Designing a minibinder against McrC

The target was the 5-methylcytosine restriction system specificity protein McrC from Streptomyces.

Target sequence: MDLPRVFERFVAVTLGEALARHGIRCAQQDVHRLDEAGRSPLRPDLLLYREGRPVSVIDTKYVFLRATAPPADHLHQLLAYCTALGLSHGHLVYAATAPGAASTDHVIRRSPVTVTAHALNLGEQPAGVLAQIAALAAVTGAHGQARRPAG

Starting binder: DDEEEEEENRIKSRELEAVIAELKRAAKKGKDPERRRIIRAMLEVLELIWRQMPIEMEEEEEQ

Predicted complex (target, then binder):
Amino acid sequence: MDLPRVFERFVAVTLGEALARHGIRCAQQDVHRLDEAGRSPLRPDLLLYREGRPVSVIDTKYVFLRATAPPADHLHQLLAYCTALGLSHGHLVYAATAPGAASTDHVIRRSPVTVTAHALNLGEQPAGVLAQIAALAAVTGAHGQARRPAG
Amino acid sequence: DDEEEEEENRIKSRELEAVIAELKRAAKKGKDPERRRIIRAMLEVLELIWRQMPIEMEEEEEQ
Repeated sequence: MDLPRVFERFVAVTLGEALARHGIRCAQQDVHRLDEAGRSPLRPDLLLYREGRPVSVIDTKYVFLRATAPPADHLHQLLAYCTALGLSHGHLVYAATAPGAASTDHVIRRSPVTVTAHALNLGEQPAGVLAQIAALAAVTGAHGQARRPAG
Repeated sequence: DDEEEEEENRIKSRELEAVIAELKRAAKKGKDPERRRIIRAMLEVLELIWRQMPIEMEEEEEQ
């Protein structure tokens, strides 16, 4: 087994457990379509559902970022996911082994979409890694909650 | 309802066990210390989650 696949599975299990406490069902590799004819399938690593509706999407990348921005092809992929699913927020989760910025926002030009890149620091103690996963679940699990109208 | 909750817990336990098994297999495939440290870090997190799962046996074990 290679580390990218194993890291994906690790995030899916740990984050999925945490997201359940926020009322989010997490679907791994759920297939959707980009175009109306259904010729271009989309398979995000994690698709987050609240009450049967997609509310966010997460892809994991086993790549240690050395720059302040994700590679462009990662952003392009998340933009396609969000556009096809009618979402305004998508998330990338990268592996890290040292302290650094926990997350960065990347607002897409001429689009309602923001992509947030998260670094999961695996160099921390296990309880610290779980705390990072809990924080990630709180952020990603807040999507799709109805705002209080008129209030 | 208890039966649905128990079935969900069994499914989660099997998925967790599968990921643990994959991590252990990945740890055997190389001699790179950095790779092993990363895999061990993930295994240790999964162990903490395993201890938090609703398993009915009381934890009376002496260390």

All structures were modeled, and every verdict on binding is a prediction computed from those models rather than a measurement.

1. R35D + I38A. In the starting binder, the first template, Arg35 lay against target Leu3, and Ile38 against target Tyr62, Phe64 and Thr97. The mutant was a better predicted binder and became the template. Asp35 kept Leu3 and hydrogen-bonded to Tyr62, Ala38 retained only Tyr62, and binder Glu34 reached Phe64 and Thr97. Shorter side chains may have let the second helix settle closer.

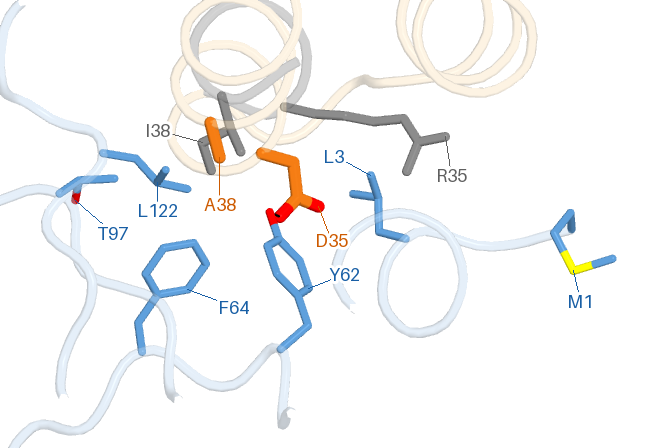
I38A and R35D near target Leu3, Tyr62 and Phe64, with old side chains gray, new ones orange and target residues blue. The close-ups each come from a single predicted structure, whose polar contacts are dashed; only those that persist from model to model count as bonds in the text.

2. E34M + I39M + M42F. Glu34 touched target Phe64 and hydrogen-bonded to Thr97, Ile39 met Leu3, and Met42 sat among Phe7, Phe10 and Leu122. The calculation strongly disfavored this mutant. No reliable binding arrangement emerged, leaving the cause unclear.

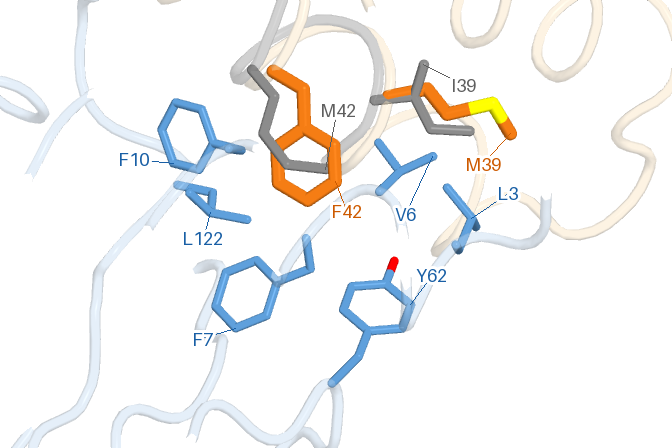
M42F and I39M near target Leu3, Phe7 and Phe10.

3. L46A + I49T + I55A. Leu46 contacted target Phe10, Ile49 contacted Thr14 and Leu130, and Ile55 had no lasting partner. Predicted affinity rose, making this the template. Ala46 still touched Phe10, Thr49 met Thr14 and Glu17, and binder Met53 gained Glu17. A polar residue may have suited this partly polar patch, though no mutation was tested alone.

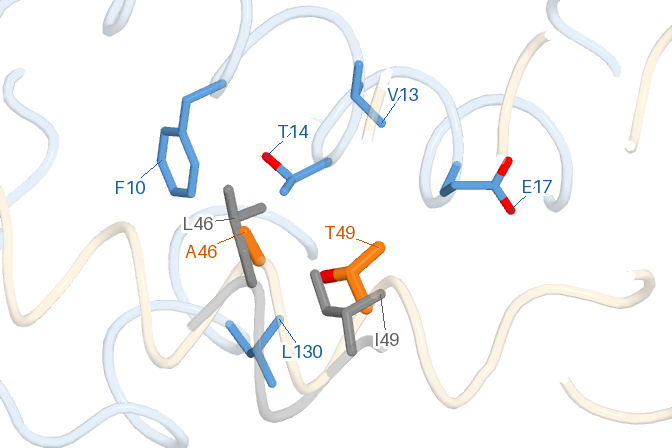
I49T and L46A near target Phe10, Thr14 and Glu17.

4. V19L + R37S + E44S. Val19 rested on target Arg9 and Phe10, Arg37 hydrogen-bonded to Thr97, and Glu44 touched Pro126. The mutant was a poorer predicted binder. Leu19 and Ser44 kept their partners, but Ser37 had none, and binder Ala46 and Met53 lost their contacts. The missing hydrogen bond plausibly contributed.

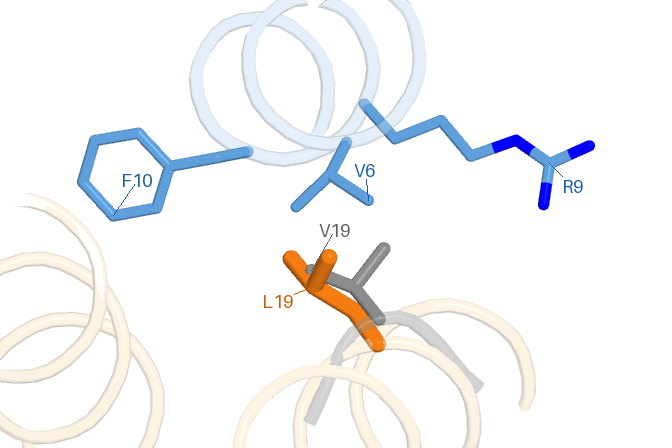
V19L beside target Val6, Arg9 and Phe10.

5. V19Q + E34L + E44V. Val19 touched target Arg9 and Phe10, Glu34 engaged Phe64 and Thr97, and Glu44 met Pro126. Predicted affinity fell. Gln19 added Val13 and a hydrogen bond to the Val6 backbone, and Val44 kept Pro126, but Leu34 lost Phe64 and the bond to Thr97. That loss, or an amide among nonpolar groups, may have outweighed the gains.

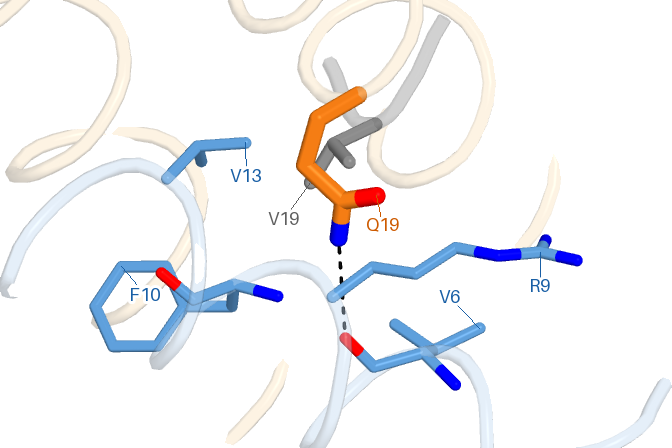
V19Q beside target Val6, Arg9, Phe10 and Val13.

6. G30N + E34R + A41V + T49R. Gly30, in a loop, had no regular partner; Glu34 engaged target Phe64 and Thr97, Ala41 Leu122, and Thr49 Thr14 and Glu17. The calculation favored this mutant, which became the template. Asn30 grazed Leu3, Arg34 kept both partners without the hydrogen bond, and Val41 added Pro126. Arg49 formed a salt bridge with Glu17 and touched Leu130, despite the like charge of target Arg21 nearby. Charge pairing and fuller nonpolar packing probably helped.

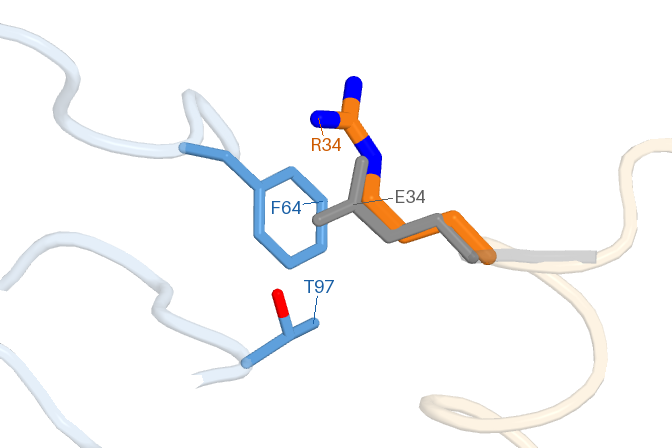
E34R beside target Phe64 and Thr97.

7. R34L + A38V + M42Y. Arg34 lay on target Phe64 and Thr97, Ala38 now on Leu122, and Met42 on Phe7, Phe10 and Leu122. This was a far poorer predicted binder, with no dependable placement on the target. Burying a tyrosine hydroxyl or crowding position 38 could have been responsible.

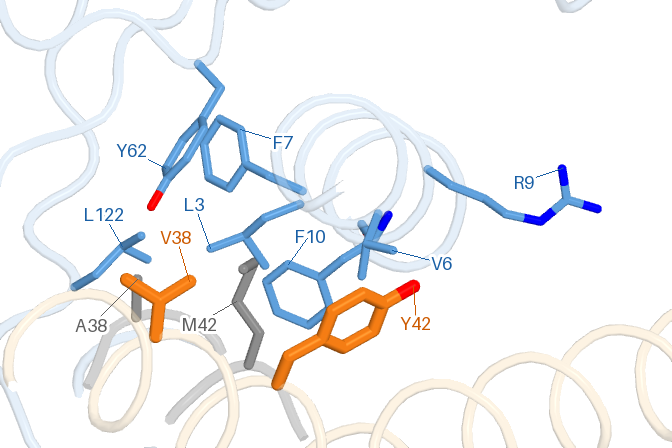
M42Y and A38V near target Phe7, Phe10 and Leu122.

8. V19L + R34V + A38N + I39L. Val19 contacted target Arg9, Phe10 and Val13; Arg34, Phe64 and Thr97; Ala38, Leu122; and Ile39, Leu3. Predicted affinity was essentially unchanged, so the template stayed. Leu19 kept its partners and Val34 lost both, while Asn38 hydrogen-bonded to Tyr62 and Leu39 added Val6. Gains and losses apparently balanced.

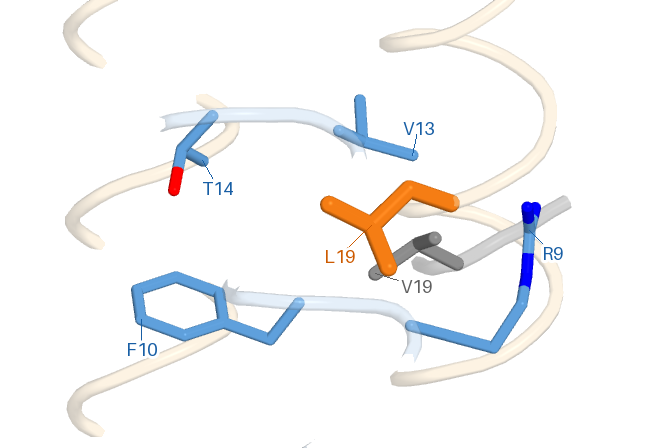
V19L beside target Arg9, Phe10 and Val13.

9. L16V + N30L + A38E + V41M. Leu16 touched target Val13, Asn30 skimmed Leu3, and Ala38 and Val41 shared Leu122, with Val41 also on Pro126. Predicted affinity dropped sharply, and the complex could not be modeled with confidence. A carboxylate against nonpolar Leu122 was one possible cause.

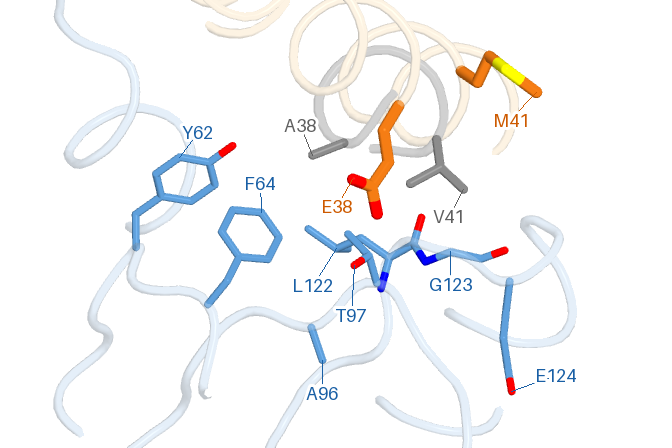
V41M and A38E, overlaid on the template's pose, near target Tyr62, Phe64 and Leu122.

10. V19L + E22D + E44R. Val19 met target Arg9, Phe10 and Val13, Glu22 met Met1 and Val6, and Glu44 met Pro126. The calculation had no real preference. Asp22 lost Val6, while Leu19 and Arg44 kept their partners. Tolerance of the charge reversal suggested that position 44 contributed little electrostatically.

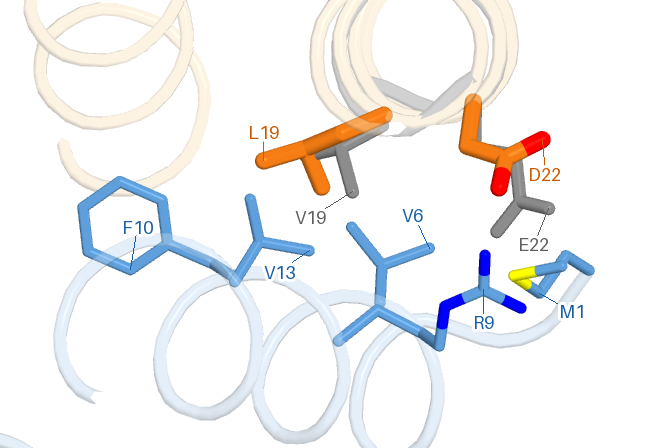
V19L and E22D near target Met1, Val6 and Arg9.

11. L16D + L23I + R37G + E44L. Leu16 rested on target Val13, Leu23 on Val6 and Glu44 on Pro126; Arg37 no longer had a stable contact. The mutant was heavily disfavored by the calculation. Ile23 and Leu44 kept their partners, but Asp16 only brushed Val13, and binder Val19, Glu22 and Leu48 each lost a contact. Aspartate probably covered Val13 poorly, and glycine may have destabilized the second helix.

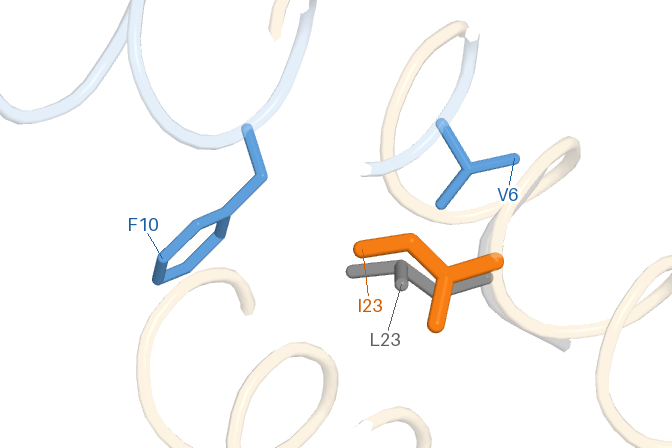
L23I beside target Val6 and Phe10.

12. E6K + E22D + I39L. Binder Glu6 was free of the target, Glu22 touched target Met1 and Val6, and Ile39 touched Leu3. Predicted affinity held about level. Lys6 remained free, Leu39 kept Leu3, and Asp22 traded its packing for a salt bridge with Arg9, apparently an even exchange.

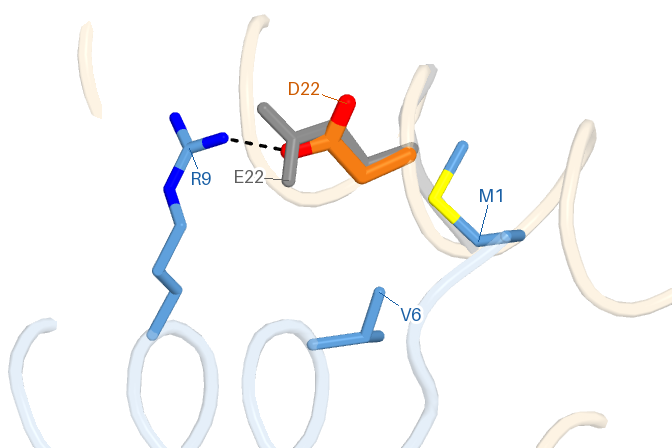
E22D near target Met1, Val6 and Arg9.

13. K12Q + V41R + M42F + E44S. Lys12 grazed target Gly16 and Glu17, Val41 met Leu122 and Pro126, Met42 met Phe7, Phe10 and Leu122, and Glu44 met Pro126. The result was a comparable predicted binder. Gln12 lay on Glu17 and Ala20, Ser44 kept Pro126, and Phe42 added Leu3 and Val6, perhaps offsetting the scant contact of Arg41. Phenylalanine could therefore fit here, so it need not explain mutant 2.

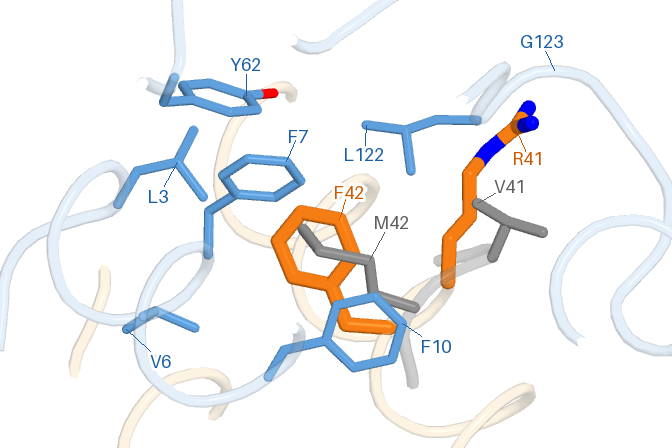
M42F and V41R near target Phe7, Phe10 and Leu122.

14. N9Y + L16K + I39L + R49T. Asn9 had no partner, Leu16 touched target Val13, Ile39 touched Leu3, and Arg49 engaged Glu17 and Leu130. The calculation disfavored the mutant. Thr49 kept only Leu130; Lys16 paired with Glu17 instead, while binder Val19 lost Phe10 and Val13. The relocated salt bridge seemingly did not compensate.

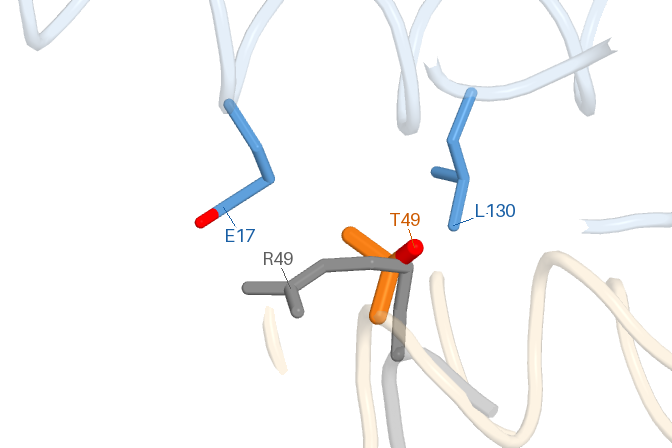
R49T beside target Glu17 and Leu130.

15. A18L + D35Y + V45L. Ala18 skimmed target Arg9, Asp35 touched Leu3 and hydrogen-bonded to Tyr62, and Val45 nestled among Phe10, Pro126, Val129 and Leu130. Predicted affinity was much lower, and no trustworthy complex was obtained. All three side chains grew, so crowding was plausible, particularly at enclosed position 45.

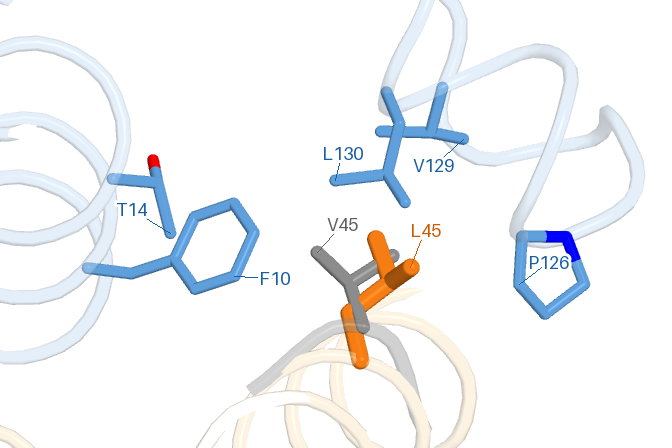
V45L among target Phe10, Pro126, Val129 and Leu130.

16. V19L + R49T. Val19 lay on target Arg9, Phe10 and Val13, while Arg49 paired with Glu17 and touched Leu130. The mutant was a poorer predicted binder. Leu19 kept its partners, whereas Thr49 lacked the salt bridge and hardly reached Leu130. Since mutants 8 and 10 tolerated V19L, losing the arginine was the likelier cause.

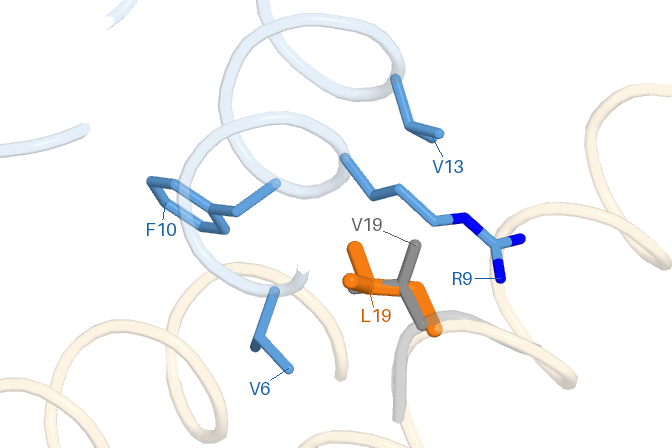
V19L beside target Arg9, Phe10 and Val13.

17. N9Y + L16W + V19L. Asn9 made no contact, Leu16 met target Val13, and Val19 met Arg9, Phe10 and Val13. Predicted affinity stayed about the same. Tyr9 remained unengaged, Leu19 kept its partners, and Trp16 spread onto Thr14 and Glu17. Position 16 apparently had room for bulk without needing it.

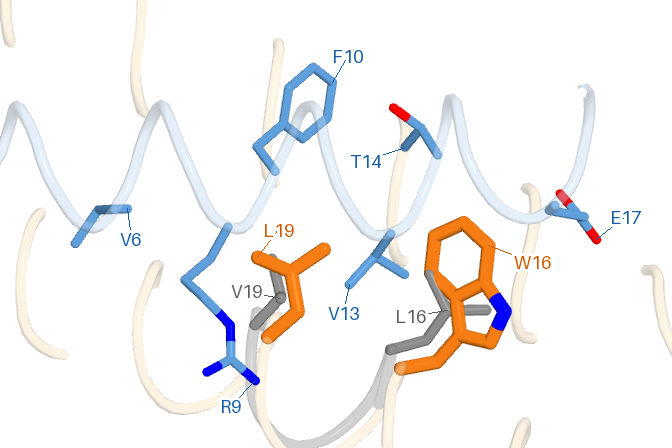
V19L and L16W near target Phe10, Val13, Thr14 and Glu17.

The best design was mutant 6, a far better predicted binder than the start, with a confidently modeled interface. It carried G30N + E34R + R35D + I38A + A41V + L46A + I49R + I55A.

Final binder: DDEEEEEENRIKSRELEAVIAELKRAAKKNKDPRDRRAIRVMLEVAELRWRQMPAEMEEEEEQ

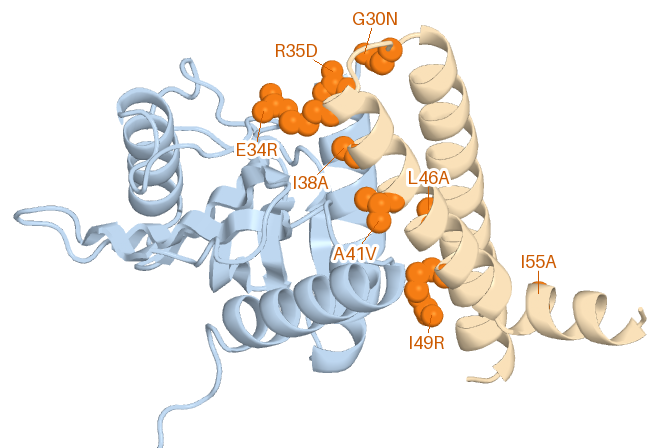
The final complex, with the target pale blue, the binder pale orange and side chains differing from the start as orange spheres.

The predictions favored a largely nonpolar interface with polar anchors at its ends. On the binder's second helix, Val41, Met42 and Val45 covered the target patch around Phe7, Phe10, Leu122 and Pro126, flanked by Ile39 on Leu3 and Leu48 on Leu130. On the first helix, Leu16, Val19 and Leu23 covered target Val13, Phe10 and Val6. The preferred anchors were Asp35, hydrogen-bonded to target Tyr62, and Arg49, paired with target Glu17. Position 38 suited a small residue, alanine or asparagine. Leucine at 19 or 39, phenylalanine at 42 and either charge at 44 were tolerated.

Reverting Arg49 to threonine was the clearest thing to avoid. Aspartate at 16, glycine at 37, valine or glutamate at 38, tyrosine at 35 or 42, and leucine at 45 appeared only in strongly disfavored mutants, although always alongside other mutations, so each remained a suspect rather than an established cause.